# Antibody Fv variants against a CRISPR-associated protein from Bacillota

Target, a CRISPR-associated protein from Bacillota: MFINFSNHPHALWSAEQQTAAQRYGTVVDLAFPAIDPAADEAALDSLATVYADHILHLNPDAVLCQGECTFVYRVVQRLEAAGIPTLAACSRRKSQETTYPDGSTLKRSIFAFAGFRRYGSP

Starting Fv, numbered sequentially along each chain: VH: QVQLVQSGAEVKKPGASVKVSCKASGYTFTYTLINWMRQAPGQGLEWMGWIFNYQAITTYADKFQGRVTFTLDTSISTAYMELSRLRSDDTAVYYCARSVYGDMFYIAYWGQGTLVTVSS VL: DVVMTQSPLSLPVTLGQPASISCRSSQSLPNFRGINVLHWYLQKPGQSPQLLIYLASNRASGVPDRFSGSGSGTDFTLKISRVEAEDVGVYYCMQNNYFPYTFGQGTKLEIK

This is the structural model for those sequences.
Amino acid sequence: MFINFSNHPHALWSAEQQTAAQRYGTVVDLAFPAIDPAADEAALDSLATVYADHILHLNPDAVLCQGECTFVYRVVQRLEAAGIPTLAACSRRKSQETTYPDGSTLKRSIFAFAGFRRYGSP
Amino acid sequence: QVQLVQSGAEVKKPGASVKVSCKASGYTFTYTLINWMRQAPGQGLEWMGWIFNYQAITTYADKFQGRVTFTLDTSISTAYMELSRLRSDDTAVYYCARSVYGDMFYIAYWGQGTLVTVSS
Amino acid sequence: DVVMTQSPLSLPVTLGQPASISCRSSQSLPNFRGINVLHWYLQKPGQSPQLLIYLASNRASGVPDRFSGSGSGTDFTLKISRVEAEDVGVYYCMQNNYFPYTFGQGTKLEIK
């Protein structure tokens, strides 16, 4: 089982990202909680404890954990301590430039999945 | 002062369902676990699971999986436990209890208990 | 499931004397921070359980200092330095490091 613990449902991922996750097993979405900017560190510890315990109960092979940094750090710390590989999605930035007939240009960035990276291994 | 007040005693027949309420007062209802335990007459305590009062995440002990459902009504600070397909060995006092939060949870505050009797 | 084994199951004690209750878990209870996730409860006659000791050694609010907890790993002890009449009831240890959360069988403390 691969748990997607991020703000992006796996159905919306690129084919490359879906294939990379499926190497670990069936992909299951777990909704990432909204992190209240006013929440103190004890509240973040509570959230992280509950979500990490919930994820561990599902006994996954790997977890994609990506979102608000201070919460993600707390969740990753707990999952990696239990030996669960916890990952972030890496992206490659590609620049595109369009030149219009009047000589003006538009630059835009496109982000493509470039692989998973583990936060930390014990 | 934290209080958990449970619904009154119930008598049910085998195959029926029961829904026990647990109303909380005297604290902020956010970021808390509501645990459910039961105690058969003359027996020890058995943990049934918990519900988290943020996005209503649930965990059920495997023994009760498929028969128990935990819900919340946050507008009235109330948790519910529904147990279906009752049998005589479900006769017990059912407790709700609140965990104190942080990087570890421990069950600190208990409701008064609700006796559920299952008899034909 | 983690099995919590209490000893003794019945504990008659003379008023004013010490009492000791043992709890052994089938698995080690330290969490990811090395903290023992083991708690003690008292259920007085006709009442709901009440928390006495959390995380092996911390007294809950309002619990008298004659109650103390100790131990680590798999072996834990609750001690009452001088038993009072209000200490009568059933004592339970409980772990919540592993699902399902599990309680010991209980130790009934009585005044003899």
């Amino acid at each position: 089982m691969f748990i997607n613990f991020s703000n992006h449902p796996h159905a919306l991922w690129s084919a490359e990202q879906q294939t990379a996750a499926q190497r670990y097993g069936t992909v299951v979405d777990l909704a990432f909680p909204a992190i209240d900017p006013a929440a103190d560190e004890a509240a973040l510890d509570s959230l992280a404890t509950v979500y990490a315990d919930h994820i561990l109960h599902l006994n996954p092979d790997a977890v994609l954990c990506q979102g608000e940094c201070t919460f993600v750090y707390r969740v990753v710390q707990r999952l990696e301590a239990a030996g669960i590989p916890t990952l972030a999605a890496c992206s490659r930035r590609k620049s595109q430039e369009t030149t219009y007939p009047d000589g003006s240009t538009l630059k835009r960035s496109i982000f493509a999945f470039a692989g998973f990276r583990r936060y930390g291994s014990p | 002062q934290v209080q958990l007040v449970q619904s009154g005693a119930e008598v049910k027949k085998p195959g029926a369902s029961v829904k026990v309420s647990c109303k909380a007062s005297g604290y902020t209802f956010t970021y808390t676990l509501i645990n459910w335990m039961r105690q058969a007459p003359g027996q020890g305590l058995e943990w049934m699971g918990w519900i988290f009062n943020y996005q209503a995440i649930t965990t059920y002990a495997d023994k009760f999986q498929g028969r128990v459902t935990f819900t919340l009504d946050t507008s009235i600070s109330t948790a519910y436990m529904e147990l279906s397909r009752l049998r005589s060995d479900d006769t017990a006092v059912y407790y709700c209890a609140r965990s104190v939060y942080g990087d570890m949870f421990y069950i600190a505050y208990w409701g008064q208990g609700t006796l559920v009797t299952v008899s034909s | 499931d983690v099995v919590m084994t209490q000893s003794p199951l019945s504990l008659p004690v003379t008023l004013g004397q010490p009492a000791s209750i043992s709890c052994r878990s089938s698995q080690s209870l330290p969490n990811f921070r090395g903290i023992n996730v083991l708690h003690w409860y008292l259920q007085k006659p006709g009442q709901s359980p009440q928390l006495l000791i959390y995380l092996a050694s911390n007294r809950a609010s309002g619990v008298p200092d004659r109650f103390s907890g100790s131990g680590s790993g798999t072996d834990f002890t609750l001690k009452i330095s001088r038993v009072e009449a209000e200490d009568v009831g059933v004592y339970y240890c409980m772990q919540n490091n592993y699902f399902p959360y599990t309680f010991g069988q209980g130790t009934k403390l009585e005044i003899k």

Binding was never measured, and all structures and outcomes here are computed predictions.

## CDR-H2 around target V50 and Y51

The first candidate was VH I57L, at a CDR-H2 position where isoleucine packed against target Y51 and H54. The variant was predicted to bind more tightly than the starting design and became the incumbent. Leucine touched the same residues, while VH F105 traded target S46 for D53 and VH Y54 lost contact with target L47. Moving the side-chain branch farther from the backbone may have improved the fit against the two rings.

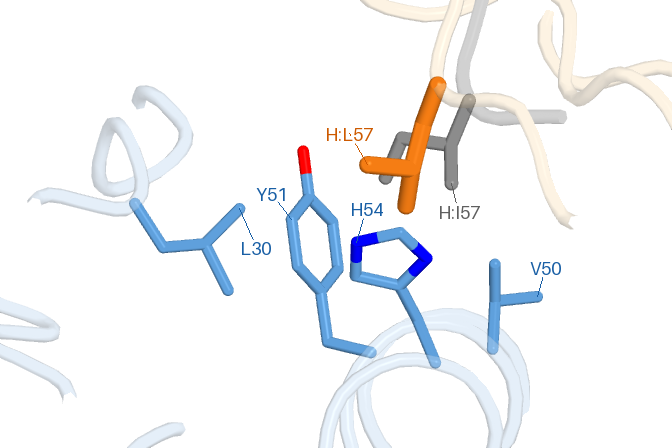
VH I57L with target L30, V50, Y51 and H54, showing the old side chain in gray, the new one in orange and the target residues in blue. Throughout, dashed lines are the polar contacts of just the one model drawn; some don't hold up in repeat predictions, and the text doesn't count them.

VH F52V replaced a ring that lay against L47 and V50 on a target helix. This substitution was expected to weaken the complex relative to the incumbent and was dropped. Valine reached only V50. Although VH Y31 gained contact with target A43 and L47, and VH L33 with target V50, these apparently could not make up for the ring's broad hydrophobic surface.

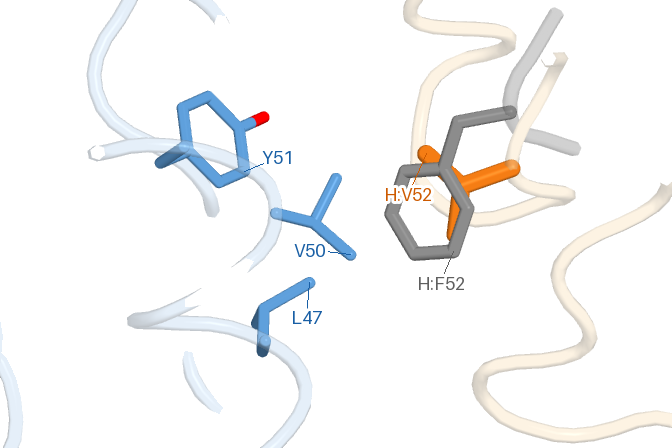
VH F52V beside target L47, V50 and Y51.

Next examined was VH Q55W, where glutamine formed a hydrogen bond with target Y51. Predicted binding was greatly diminished, and the incumbent stayed. The Fv could not be placed reliably on the target, so there were no new contacts to interpret. Tryptophan may have been too bulky for this site.

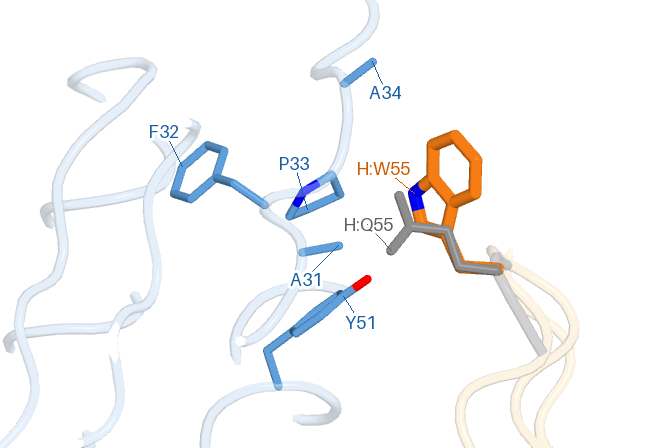
VH Q55W with target A31, F32, P33, A34 and Y51.

VH W50F put a smaller aromatic ring in place of a tryptophan that rested on target V50 and H54. The modeling suggested that it loosened binding sharply versus the incumbent, and tryptophan was retained. No dependable structure of the complex emerged. An aromatic ring alone seemed insufficient, perhaps because the full width of the indole was needed to cover the helix.

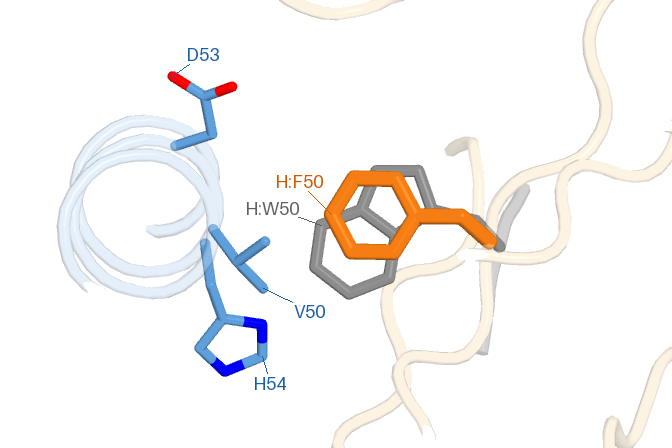
VH W50F near target V50, D53 and H54.

## CDR-H2 from the target's P33 loop to H57

VH Y54 touched target P33 and Y51 and formed a hydrogen bond with the backbone of target A34. Binding was evaluated for VH Y54M, which was predicted to neither help nor hurt, so tyrosine stayed. Methionine lost that bond but packed against target P33, L47 and Y51, and VH Q55 gained a hydrogen bond to the backbone of target A31. The gains and the loss probably balanced.

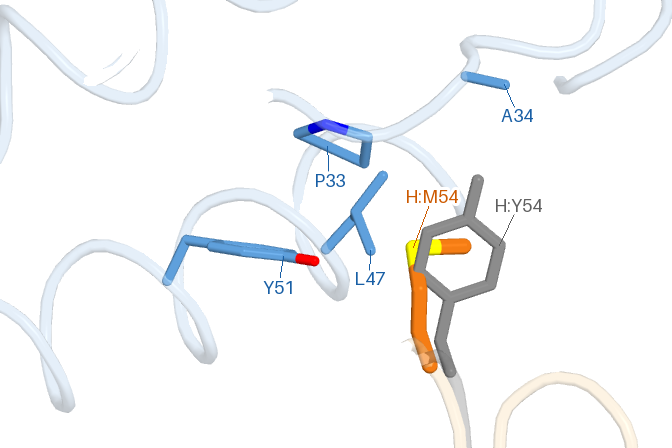
VH Y54M among target P33, A34, L47 and Y51.

VH Q55M exchanged the glutamine bonded to target Y51 for a nonpolar side chain of similar length. It was computed to be roughly binding-neutral and was not carried forward. Methionine leaned on target A31 instead, while VL Y101 took over from VH F105 in packing against target D53. The hydrogen bond to Y51 therefore appeared replaceable.

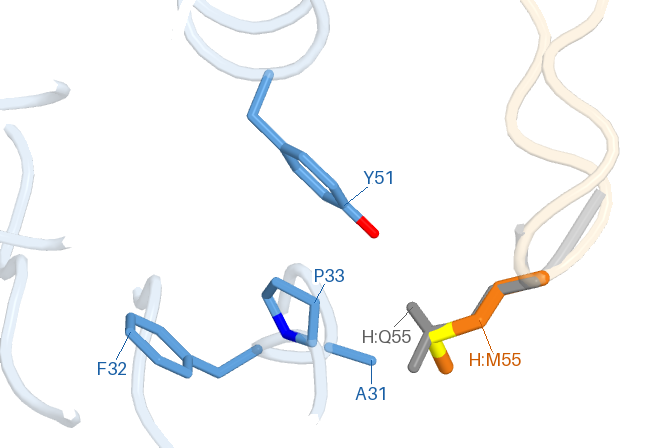
VH Q55M alongside target A31, F32, P33 and Y51.

VH T59Q lengthened a residue that hydrogen-bonded to target H54 and touched target H57. The variant was predicted to bind about as well as the incumbent, which remained in place. Glutamine kept both interactions, added packing against H54 and bonded to the backbone of target D53. However, the VH Y60 backbone lost its hydrogen bond to H57 and VH F105 lost contact with D53, which may have canceled any benefit.

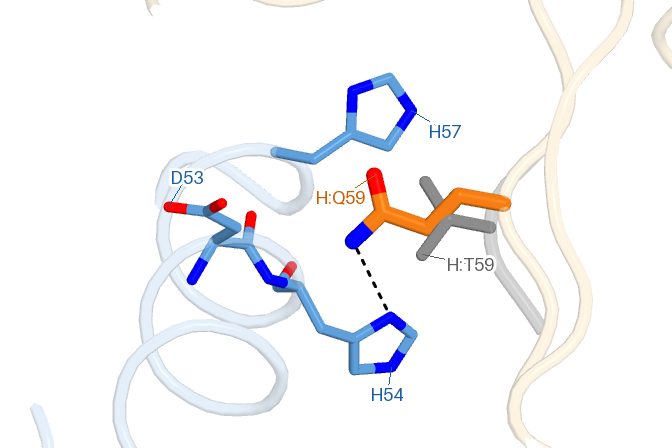
VH T59Q with target D53, H54 and H57.

VH L57T placed a small polar residue where the incumbent's leucine lay against target Y51 and H54. It was expected to weaken the complex severely and was rejected. The binding geometry was too uncertain to read, but threonine probably offered too little nonpolar surface to the two rings.

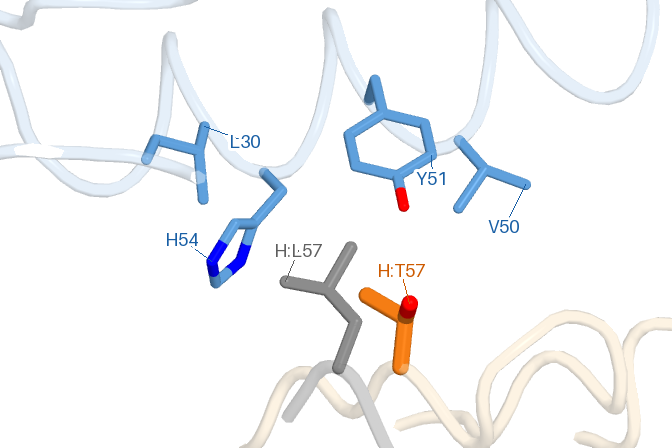
VH L57T near target L30, V50, Y51 and H54.

VH L57Q was examined at the same contact with target Y51 and H54, this time introducing a longer polar side chain. Modeled binding was again much diminished, and leucine stayed. This candidate also lacked a trustworthy bound arrangement. Since glutamine had ample reach, the results at this position pointed to a need for hydrophobic character.

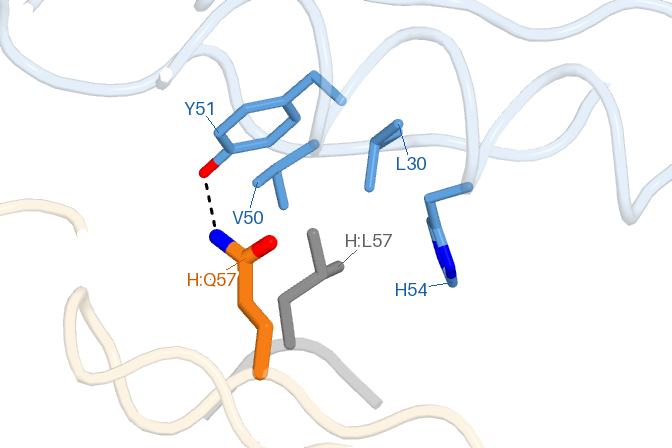
VH L57Q near target L30, V50, Y51 and H54.

## CDR-L3 and CDR-H2 along the target helix

In CDR-L3, VL Y101V removed a tyrosine that hydrogen-bonded to target D53. The modeled complex suggested looser binding than the incumbent's, and the substitution was set aside. Valine made no consistent contact with the target. The backbone hydrogen bond from VH D103 to target T49 also disappeared, as did VH F105's contact with D53. The tyrosine may have both anchored the aspartate and supported the neighboring CDR-H3.

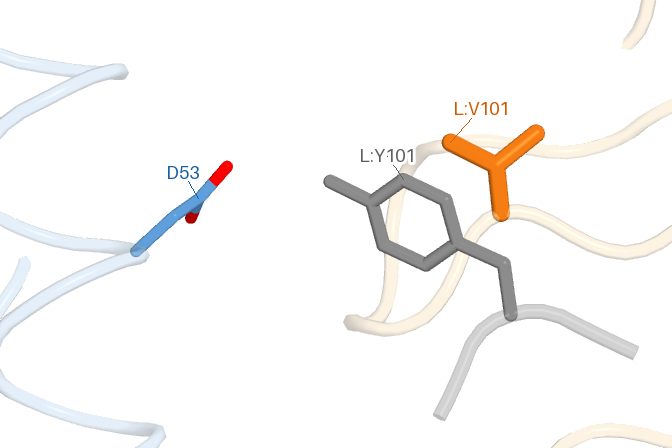
VL Y101V with target D53.

VH Q55N shortened the side chain bonded to target Y51 by one methylene while preserving its amide. When evaluated, it was predicted to help binding, and VH Q55N/I57L became the incumbent. Asparagine kept the hydrogen bond. VH Y31 came to rest on target A43 and L47, and VH L33 on target V50. Meanwhile, VH Y54, Y101 and F105 lost contact with target P33, S46 and D53, respectively. The shorter link may have let CDR-H1 sit closer, although the same CDR-H1 contacts had appeared with VH F52V and so did not guarantee a gain.

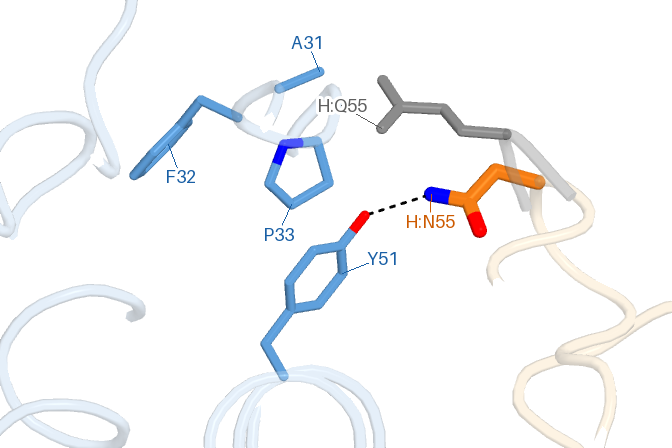
VH Q55N beside target A31, F32, P33 and Y51.

VH W50V put a small branched residue in place of the tryptophan, which in this incumbent touched target V50. It was a large predicted loss for binding and was discarded. No reliable placement of the Fv was found. Together with VH W50F, this suggested that the site depended on tryptophan's size and shape beyond simple hydrophobicity.

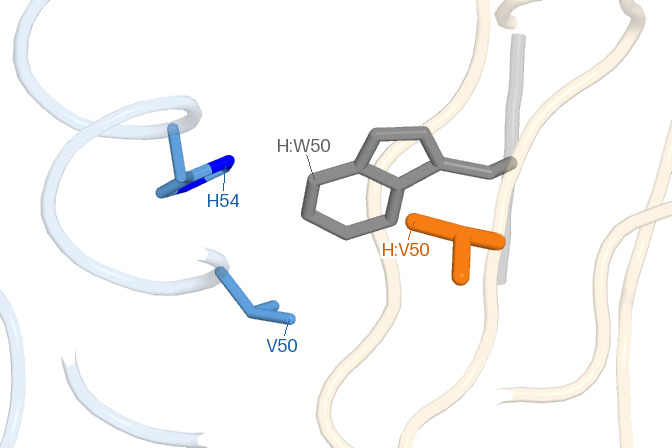
VH W50V with target V50 and H54.

## The VH loops around target T49 and V50

In CDR-H1, VH L33N swapped a leucine packed against target V50 for a polar residue of similar shape. The variant was predicted to bind less tightly than the incumbent and was not kept. Asparagine only grazed V50, and its amide was probably a poor partner for valine's methyl groups. VH Y101 regained target S46, and VH D103 no longer sat near the similarly charged target D45, but neither change appeared to compensate.

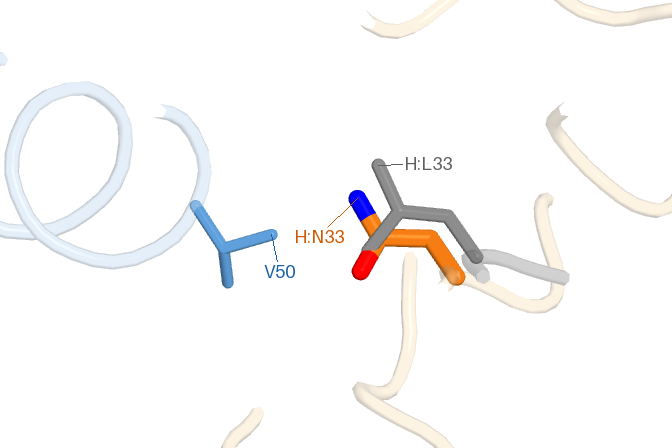
VH L33N next to target V50.

In CDR-H3, VH F105S removed a ring that spanned target S46, T49 and V50. The substitution was expected to weaken the complex, so phenylalanine stayed. Serine made only marginal contact with T49. Although VH Y101 again picked up S46, the small side chain likely left much of this turn of the helix uncovered.

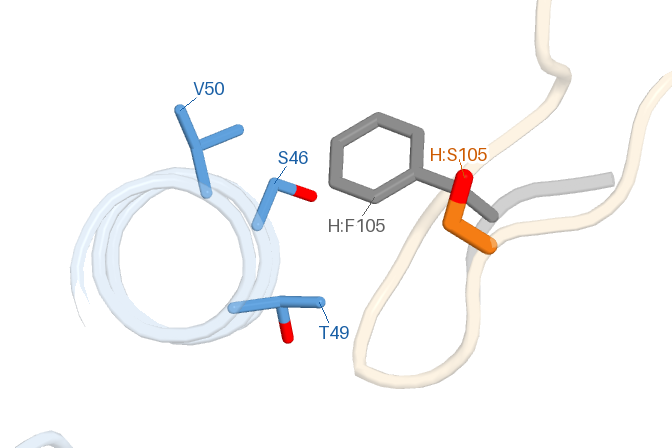
VH F105S with target S46, T49 and V50.

The adjacent position was examined with VH M104T, where methionine had no persistent contact with the target. Predicted binding was enhanced, making VH Q55N/I57L/M104T the incumbent. Threonine itself only brushed target T49, but VH Y101 now packed against target D45, S46 and T49. VH D103 was no longer close to D45, and the backbone hydrogen bonds from VH G102 to S46 and VH D103 to T49 were lost. The benefit was probably indirect, with a rearranged loop trading those bonds for better packing and less charge repulsion.

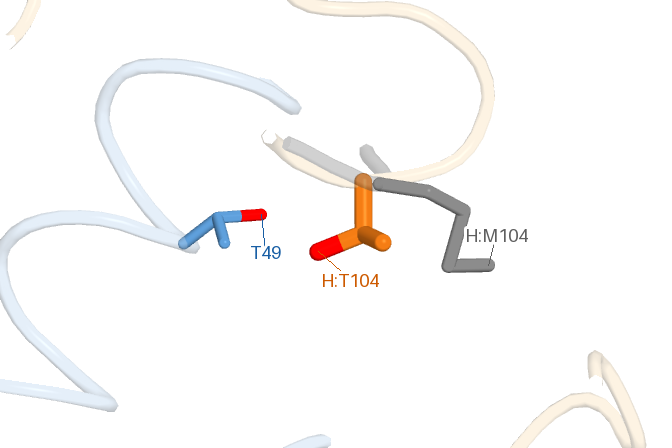
VH M104T near target T49.

VH F52N introduced a small amide in place of the CDR-H2 ring that covered target L47 and V50. The modeling suggested far looser binding than the incumbent's, and the candidate was dropped. Its contacts could not be assigned with confidence. Valine had given up size at this position, whereas asparagine gave up hydrophobicity too, which may explain the heavier penalty.

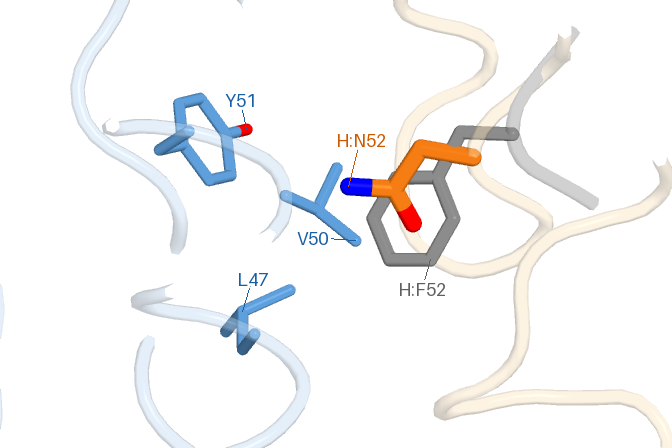
VH F52N beside target L47, V50 and Y51.

## The whole interface

The best design overall carried VH Q55N/I57L/M104T. It was predicted to bind far more tightly than the starting Fv, and its interface was modeled with confidence.

Final Fv: VH: QVQLVQSGAEVKKPGASVKVSCKASGYTFTYTLINWMRQAPGQGLEWMGWIFNYNALTTYADKFQGRVTFTLDTSISTAYMELSRLRSDDTAVYYCARSVYGDTFYIAYWGQGTLVTVSS VL: DVVMTQSPLSLPVTLGQPASISCRSSQSLPNFRGINVLHWYLQKPGQSPQLLIYLASNRASGVPDRFSGSGSGTDFTLKISRVEAEDVGVYYCMQNNYFPYTFGQGTKLEIK

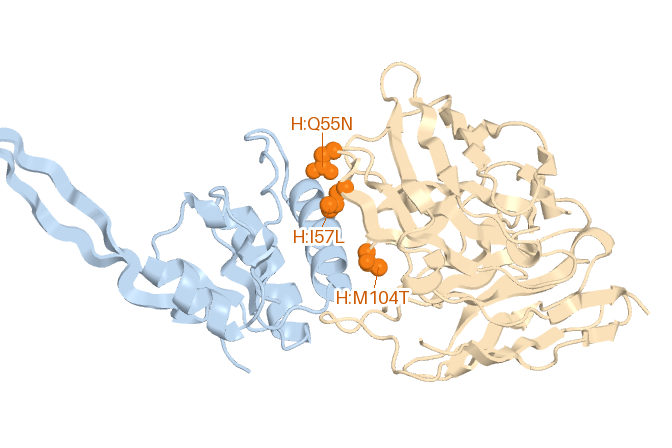
The final complex, with the target in pale blue, the Fv in pale orange and the side chains of VH Q55N/I57L/M104T as orange spheres.

The predictions favored a hydrophobic cover over the target helix, centered on V50. Large aromatics at VH W50, F52 and F105 supplied it along with VH L33, and every smaller or more polar replacement tried there reduced predicted binding. Against target Y51 and H54, VH position 57 called for an aliphatic side chain, with leucine preferred to isoleucine and both polar alternatives strongly disfavored.

Around that core, the predictions favored a short amide at VH 55 facing target Y51, and tyrosine over valine at VL 101 near target D53. They also preferred threonine to methionine at VH 104, apparently for its effect on CDR-H3. VH 54 tolerated methionine and VH 59 tolerated glutamine, though neither brought a predicted gain. The changes to avoid, by these predictions, were shrinking the core aromatics, making VH 33 or 57 polar, placing tryptophan at VH 55 and removing the VL Y101 ring.